Q: The target is a Trm112 family protein from a Nitrosopumilales archaeon.

Target sequence: MRRSMLDILACPIDKYYPLELIEIDTAEDKIIKENVIKEGILFCSQCSRFYPIIEEIPVMLPDELRDKEKDIQFLQKWQEKIPSKIIKNGNPWHL

Starting antibody Fv: VH: QVQLVESGGGLIQPGGSLRLSCAASGFTFRLYFMSWVRQAPGKGLEWVSVIDLFAVTYYADSVKGRFTISRDNSKNTLYLQMNSLRAEDTAVYYCARFDDDVMALAYWGQGTLVTVSS VL: QSALTQPPSASGSPGQSVTISCTGTSSDPVIMKYLSWYQQHPGKAPKLMIYEASKRPSGVPDRFSGSKSGNTASLTVSGLQAEDEADYYCSSFDRGLMGVVFGGGTKLTVL

The two are predicted to dock like this:
Amino acid sequence: MRRSMLDILACPIDKYYPLELIEIDTAEDKIIKENVIKEGILFCSQCSRFYPIIEEIPVMLPDELRDKEKDIQFLQKWQEKIPSKIIKNGNPWHL
Amino acid sequence: QVQLVESGGGLIQPGGSLRLSCAASGFTFRLYFMSWVRQAPGKGLEWVSVIDLFAVTYYADSVKGRFTISRDNSKNTLYLQMNSLRAEDTAVYYCARFDDDVMALAYWGQGTLVTVSS
Amino acid sequence: QSALTQPPSASGSPGQSVTISCTGTSSDPVIMKYLSWYQQHPGKAPKLMIYEASKRPSGVPDRFSGSKSGNTASLTVSGLQAEDEADYYCSSFDRGLMGVVFGGGTKLTVL
């Protein structure tokens, strides 16, 4: 995900903006000559929902389309890099 | 080659319903925001609606509650369901791809005409 | 939220330069940051000419240039040619609407 996407993304549940970006794994894209977020989180401060960025793709789904097992595995994988407000208190679920 | 081909326009009476389609080809459809933009005869461009990668939708106030944008990623097709049509909805309707690398509507179809008249 | 305001018309002679303005009322910096310009010939779909206020897509001649200052963006067409006669629209993303906005358009006449 490019950081410029933050300028146009909103929470899919309450349409709140701006979302908070948590960068977990970044790399330079040699073609566009800017850093892209490979792994990360978009966080809505209004509803406390988190949205994983996986392989550069933000997974911005409503709760009924979310995969709980995959989300929990994502949180476990990156636990040391994710703020406690998300790990312990994030929606729709947390560790 | 990116192509966007709109269809489903025509003549409809006020209060009627019409469904527009946009067939997309030459790109990975599911990775792009898609938009409808309309232009009344002799008038300027008016944004109608946008749908993101995950089918989250946004509408102009003038169509909110009457129009529904949707996408079928398995068919590479964008839709606009238009209900409770009014004479002021008469326009050419363009399908457009929003590109996040330029943050703009980079590719446009040629449009389909909707005429709402008695 | 903001509307984008353009003059309704502009004109110039072949070989001259013309500048078209686009002014927003919003203080949101995203509007001018992602300000784009579209060219539309009669009966044709719009074509993206400028994005991010000043960048050109591949295939757009360098005589088309964009700039911004404060809450105003400008499109300059230098070396004016007959085929530049068209309607020009500025556009951006408006976070207040969570949608795209267009200016009213400017008809450019080549004299």
């Amino acid at each position: 995900m490019r950081r410029s996407m933050l300028d146009i993304l909103a929470c899919p549940i309450d349409k709140y903006y701006p979302l908070e970006l948590i960068e977990i794994d970044t790399a330079e894209d040699k073609i566009i000559k800017e850093n892209v977020i490979k792994e990360g989180i978009l966080f809505c401060s209004q509803c406390s929902r988190f949205y994983p960025i996986i392989e550069e793709i933000p997974v911005m789904l409503p709760d009924e389309l979310r995969d709980k097992e995959k989300d929990i595995q994502f949180l476990q994988k990156w636990q040391e890099k994710i703020p406690s407000k998300i790990i312990k208190n994030g929606n729709p679920w947390h560790l | 080659q990116v192509q966007l081909v709109e269809s489903g326009g025509g003549l409809i009476q006020p209060g009627g319903s019409l469904r527009l389609s946009c067939a997309a080809s030459g790109f990975t459809f599911r990775l792009y925001f898609m938009s409808w933009v309309r232009q009344a005869p002799g008038k300027g461009l008016e944004w109608v609606s946008v749908i993101d990668l995950f089918a989250v939708t946004y509408y102009a106030d003038s169509v909110k509650g009457r129009f529904t944008i949707s996408r079928d990623n398995s068919k590479n097709t964008l839709y606009l369901q238009m209900n409770s049509l009014r004479a002021e909805d008469t326009a050419v309707y363009y399908c457009a791809r929003f590109d996040d690398d330029v943050m703009a509507l980079a590719y446009w179809g040629q449009g389909t005409l909707v005429t709402v008249s008695s | 939220q903001s509307a984008l305001t353009q003059p309704p018309s502009a004109s110039g002679s072949p070989g001259q330069s013309v500048t078209i303005s686009c002014t927003g009322t919003s203080s949101d910096p995203v509007i001018m940051k992602y300000l784009s310009w579209y060219q539309q010939h009669p009966g044709k779909a719009p074509k993206l000419m400028i994005y991010e206020a000043s960048k050109r897509p591949s295939g757009v001649p360098d005589r088309f240039s964009g700039s911004k200052s404060g809450n105003t963006a400008s499109l300059t067409v230098s070396g004016l040619q007959a085929e530049d006669e068209a309607d020009y629209y500025c556009s951006s993303f408006d976070r207040g609407l969570m949608g795209v906005v267009f200016g009213g358009g400017t008809k450019l006449t080549v004299l």

A: All structures and binding effects here are computed rather than measured.

Q: With sequential numbering along each chain, H: for heavy, L: for light and no prefix for the target, what does L:Y34R in CDR-L1 do?

A: It is predicted to be deleterious. The tyrosine lies against helical D7 and hydrogen-bonds to it. Arginine might seem a natural partner for aspartate, but it yields no reliable pose, so opposite charge alone apparently isn't enough.

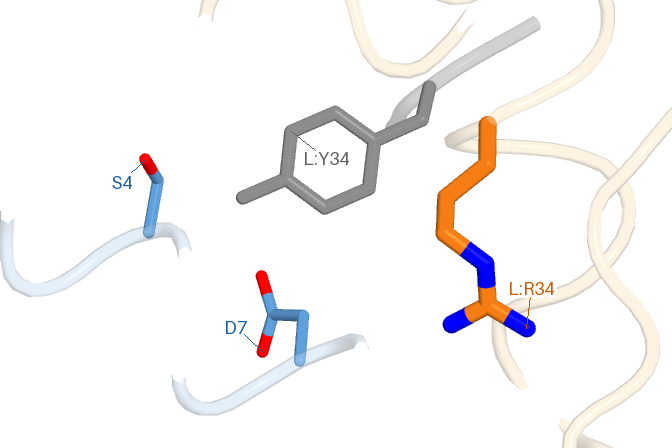
L:Y34R near target S4 and D7, with the old side chain gray, the new one orange and target residues blue. Throughout, dashed lines are the polar contacts of just the one model drawn; the discussion ignores those that don't recur across predictions.

Q: And next door, L:K33H?

A: This design ranks worse. The lysine forms a salt bridge with D7, and with histidine the binding geometry becomes uncertain. Shorter and mostly uncharged, histidine probably cannot maintain that pairing.

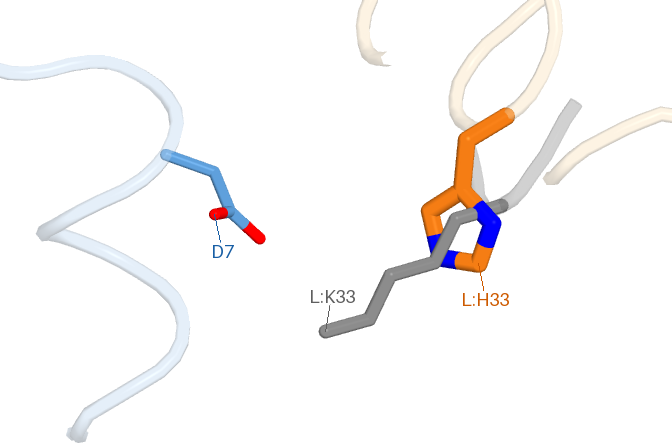
L:K33H beside target D7.

Q: What about H:F54P in CDR-H2?

A: It is predicted to be neutral. Phenylalanine covers P58, V59, M60 and L61, while proline keeps only V59 and L61. H:D101 loses its backbone hydrogen bond to R2, but H:F98 gains M5 and L:R95 bonds to the D7 backbone, which may compensate. The baseline stays.

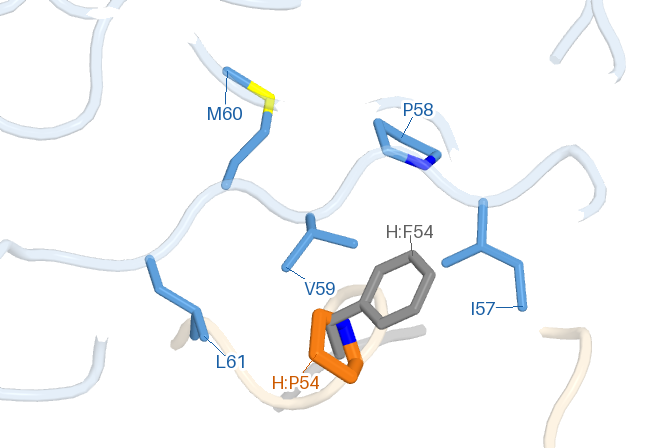
H:F54P with target I57 through L61, the old binder superimposed on the new pose.

Q: How does L:Y34N fare?

A: It is predicted to bind more tightly and becomes the baseline. Asparagine's amide keeps the hydrogen bond to D7 without the ring's packing. L:D28 now rests against Y17 and L:R95 bonds to the L6 backbone, though H:D101 loses its bond to R2. The gain may come from these neighbouring adjustments.

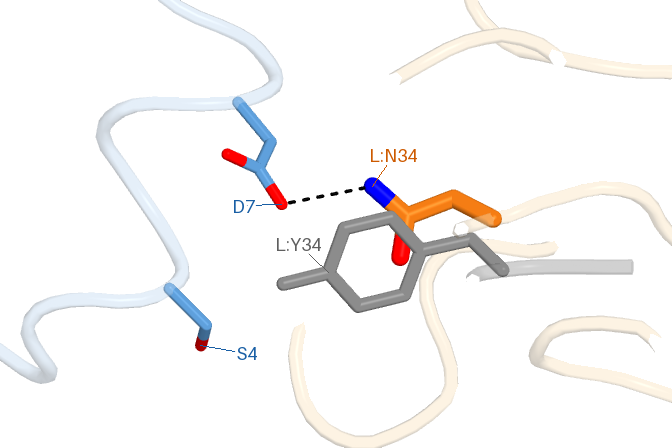
L:Y34N with target S4 and D7.

Q: What happens with H:D52E in CDR-H2?

A: The ranking hardly moves, so the aspartate stays. It has no persistent target contact, and the longer glutamate just grazes L9 and M60. Meanwhile L:D28 leaves Y17, and L:R95 loses both its L6 bond and its packing against I8.

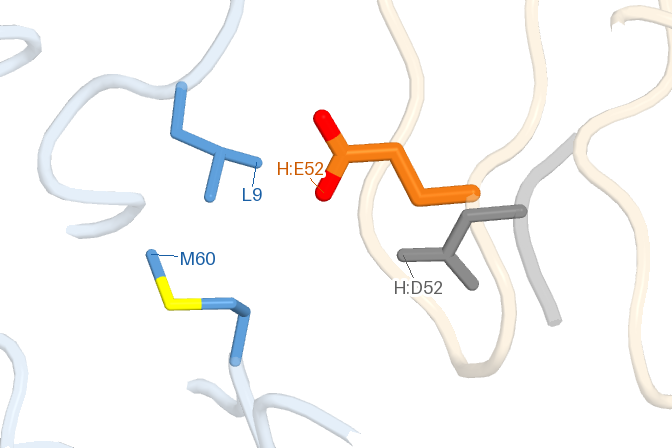
H:D52E near target L9 and M60.

Q: And the same substitution in CDR-H3, H:D101E?

A: It is predicted to be neutral and is not kept. The aspartate only brushes R2 in this baseline, and glutamate makes no lasting contact. Lengthening the acid creates no salt bridge.

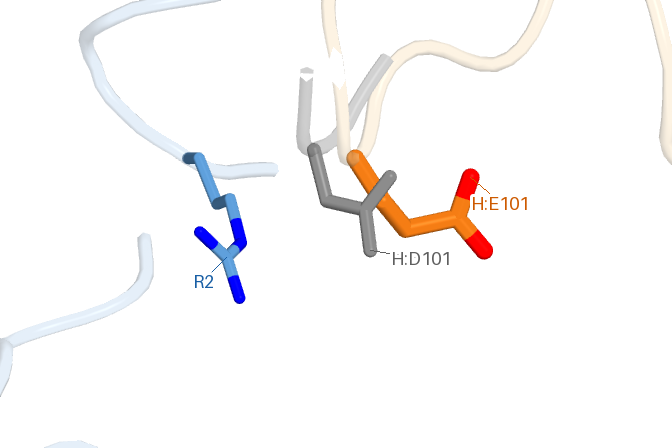
H:D101E near target R2.

Q: What does L:R95Y do in CDR-L3?

A: It is expected to reduce affinity sharply. Arginine lies along D7, I8 and Y17 and donates a hydrogen bond to the L6 backbone. Tyrosine gives no dependable pose, perhaps because a rigid ring cannot reproduce that combination of reach and bonding.

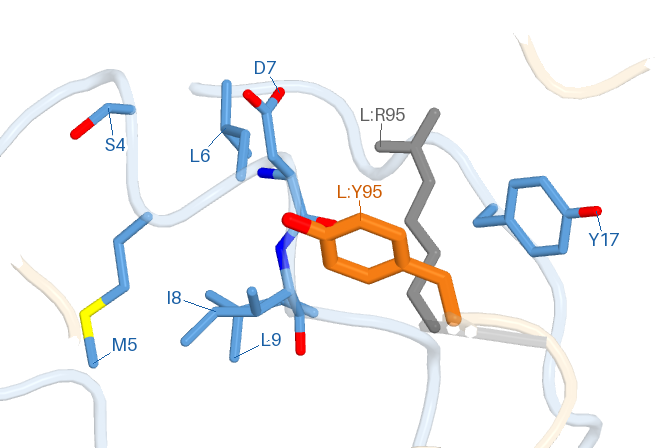
L:R95Y overlaid on the earlier pose, with target S4 through L9 and Y17.

Q: How about H:M103W in CDR-H3?

A: It ranks far worse. Methionine sits against helical I8, and with tryptophan the complex cannot be modelled confidently. A flexible chain can mould itself to a branched side chain, whereas the bulky indole may crowd the helix.

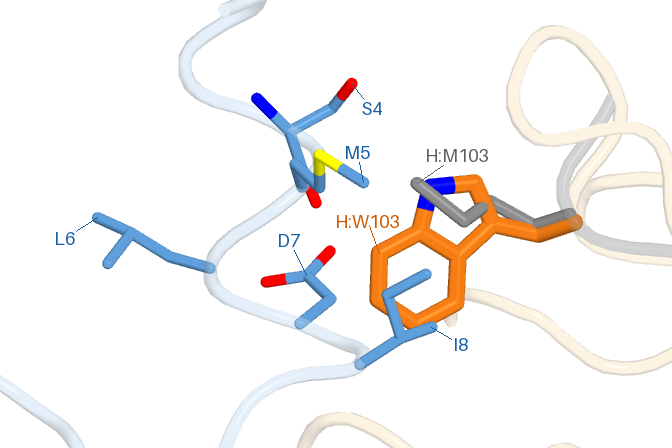
H:M103W overlaid on the earlier pose, with target S4 through I8.

Q: And H:F98H, in the same loop?

A: The modelled interaction gets much weaker. Phenylalanine also packs against I8, and histidine leaves no convincing pose. Its smaller, more polar ring is probably a poor partner for isoleucine's hydrocarbon surface.

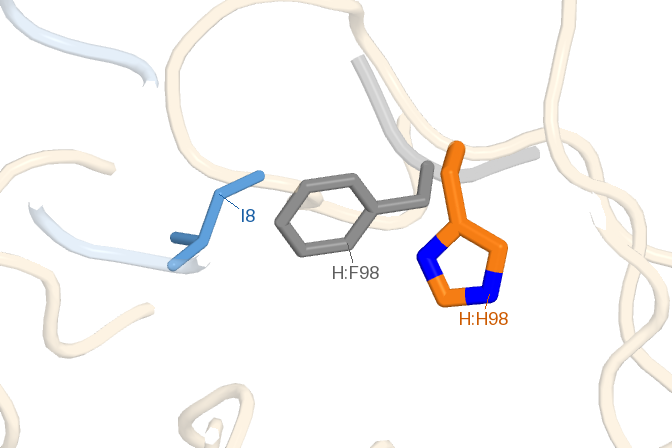
H:F98H beside target I8.

Q: What is the effect of H:F33Y in CDR-H1?

A: Predicted binding is essentially unchanged, as is the baseline. The ring trades I8 for M5, and H:L53 picks up I57. The added hydroxyl appears tolerated, but one hydrophobic contact simply replaces another.

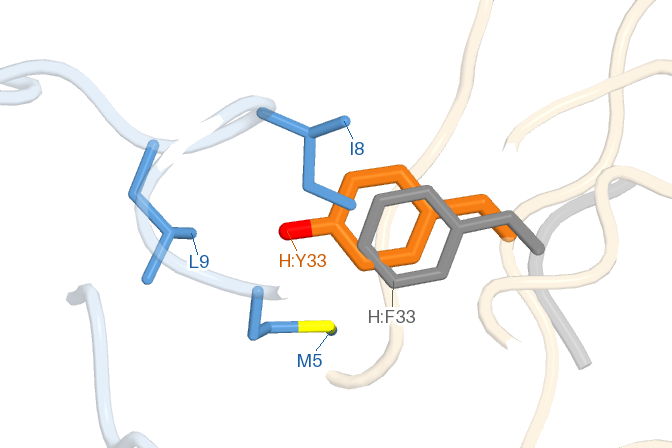
H:F33Y with target M5, I8 and L9.

Q: What about L:R95K?

A: It is predicted to be strongly deleterious. Lysine keeps the charge, yet no trustworthy pose emerges to preserve arginine's contacts with L6, D7, I8 and Y17. Together with the tyrosine result, this suggests that the flat, hydrogen-bonding guanidinium group itself matters.

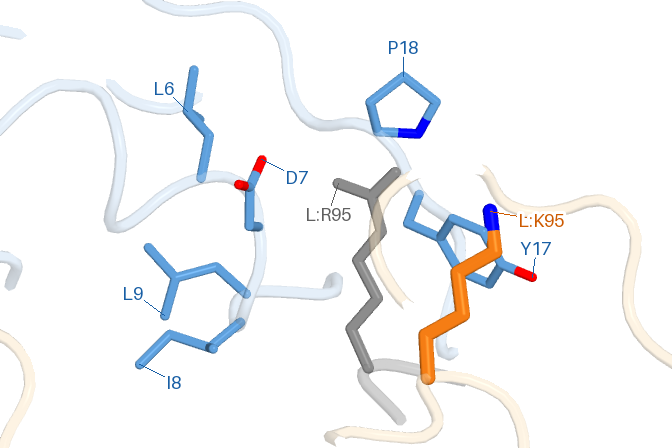
L:R95K overlaid on the earlier pose, with target L6 through L9, Y17 and P18.

Q: How does H:Y58W in CDR-H2 compare?

A: It ranks about level with the baseline and is dropped. Although the tyrosine touches K15 in the starting design, it has no steady partner in this baseline, and the larger ring finds none either.

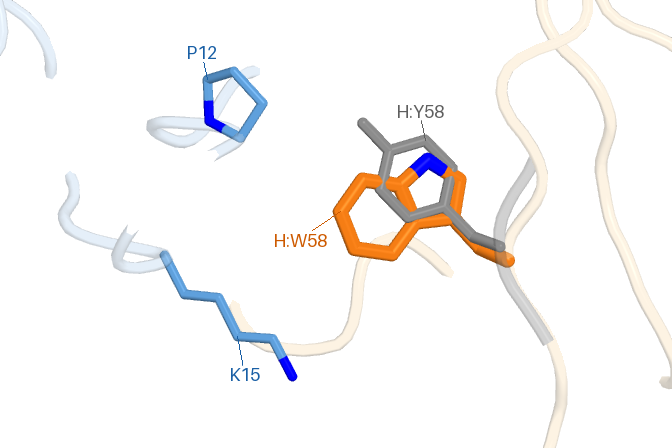
H:Y58W with target P12 and K15.

Q: And L:V100W in CDR-L3?

A: It is expected to enhance affinity and is carried forward. Neither valine nor tryptophan has a stable target contact, so the effect looks indirect. H:D100 and H:D101 gain backbone hydrogen bonds to R2, while L:D28 loses Y17. The indole may reposition CDR-H3, but the contacts don't establish how.

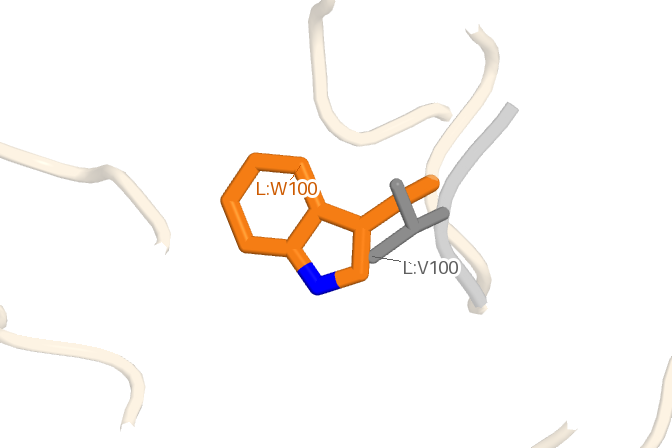
L:V100W, with no target residue close enough to be drawn.

Q: What does H:L53Y do in CDR-H2?

A: It is predicted to be neutral, so leucine remains. Leucine rests on I57, and tyrosine extends that contact to P58. Covering more of this hydrophobic loop brings no evident advantage.

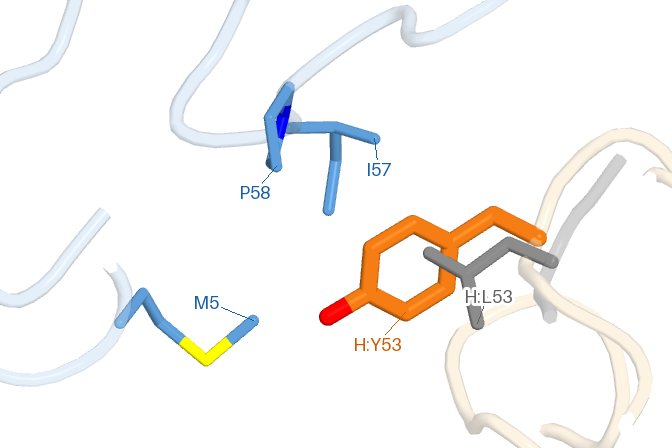
H:L53Y with target M5, I57 and P58.

Q: What about L:N34W?

A: It ranks about the same, and asparagine stays. Tryptophan still hydrogen-bonds to D7 and adds packing against S4 and D7, while H:F33 gains M5. However, H:D100 and H:D101 lose their bonds to R2, possibly cancelling the gains. Position L:34 evidently has room for a large uncharged donor as well as a small one.

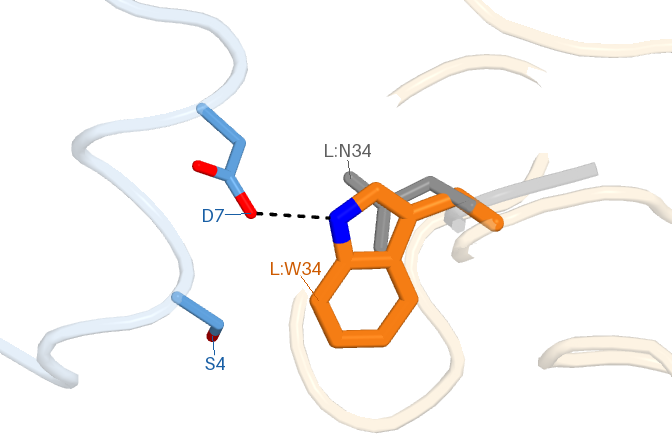
L:N34W with target S4 and D7.

Q: And L:D28F in CDR-L1?

A: This design is predicted to bind much more weakly. The aspartate only skims Y17, yet phenylalanine leaves the pose unresolved. So faint a contact doesn't explain the loss, and the aspartate may instead help shape its own loop.

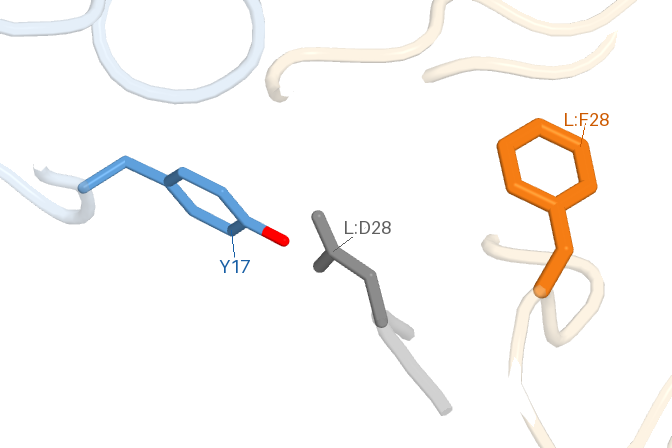
L:D28F overlaid on the earlier pose, near target Y17.

Q: What does H:D52E do now that the baseline carries L:V100W?

A: It ranks far better and becomes the baseline. Aspartate brushes M60, glutamate lightly touches L9 and M60, and H:F33 gains packing against M5 and L9. Glutamate's own contacts match those in the earlier, neutral attempt, so the benefit may come through H:F33. It appears to depend on L:V100W, the only sequence difference between the two attempts.

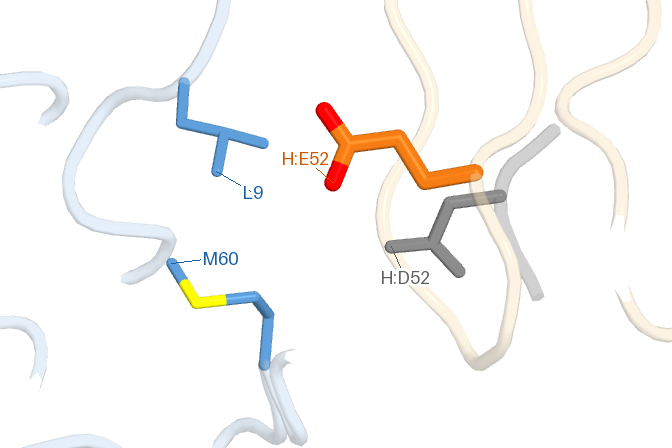
H:D52E with target L9 and M60.

Q: Which design is best overall?

A: The one carrying L:Y34N/L:V100W/H:D52E, which ranks far better than the start and has a confidently predicted interface.

Its sequence: VH: QVQLVESGGGLIQPGGSLRLSCAASGFTFRLYFMSWVRQAPGKGLEWVSVIELFAVTYYADSVKGRFTISRDNSKNTLYLQMNSLRAEDTAVYYCARFDDDVMALAYWGQGTLVTVSS VL: QSALTQPPSASGSPGQSVTISCTGTSSDPVIMKNLSWYQQHPGKAPKLMIYEASKRPSGVPDRFSGSKSGNTASLTVSGLQAEDEADYYCSSFDRGLMGWVFGGGTKLTVL

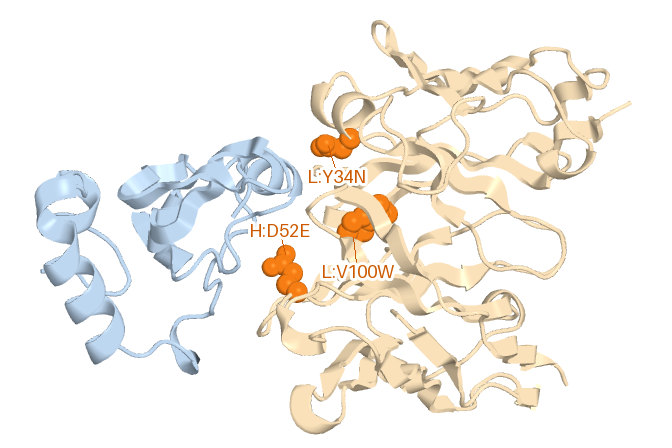
The whole final complex, with the target pale blue, the binder pale orange and side chains that differ from the start as orange spheres.

Q: What does this target want from a binder?

A: The predictions favor hydrophobic cover for the helix bearing M5 and I8, supplied by H:F33, H:F98, H:M103 and L:F93. Beside it, D7 is best served by lysine at L:33 and an uncharged hydrogen-bond donor such as asparagine at L:34. L:95 needs arginine, which lies against Y17. R2 is held by backbone hydrogen bonds from H:D100 and H:D101 and a salt bridge from the light chain's L:E52.

H:F54 covers the loop around I57, V59 and L61, where the predictions are more forgiving about side-chain size. They also favor tryptophan at L:100 together with glutamate at H:52, although neither makes substantial target contact.

The changes they disfavor are histidine at L:33 or H:98, arginine at L:34, tryptophan at H:103, phenylalanine at L:28, and lysine or tyrosine at L:95.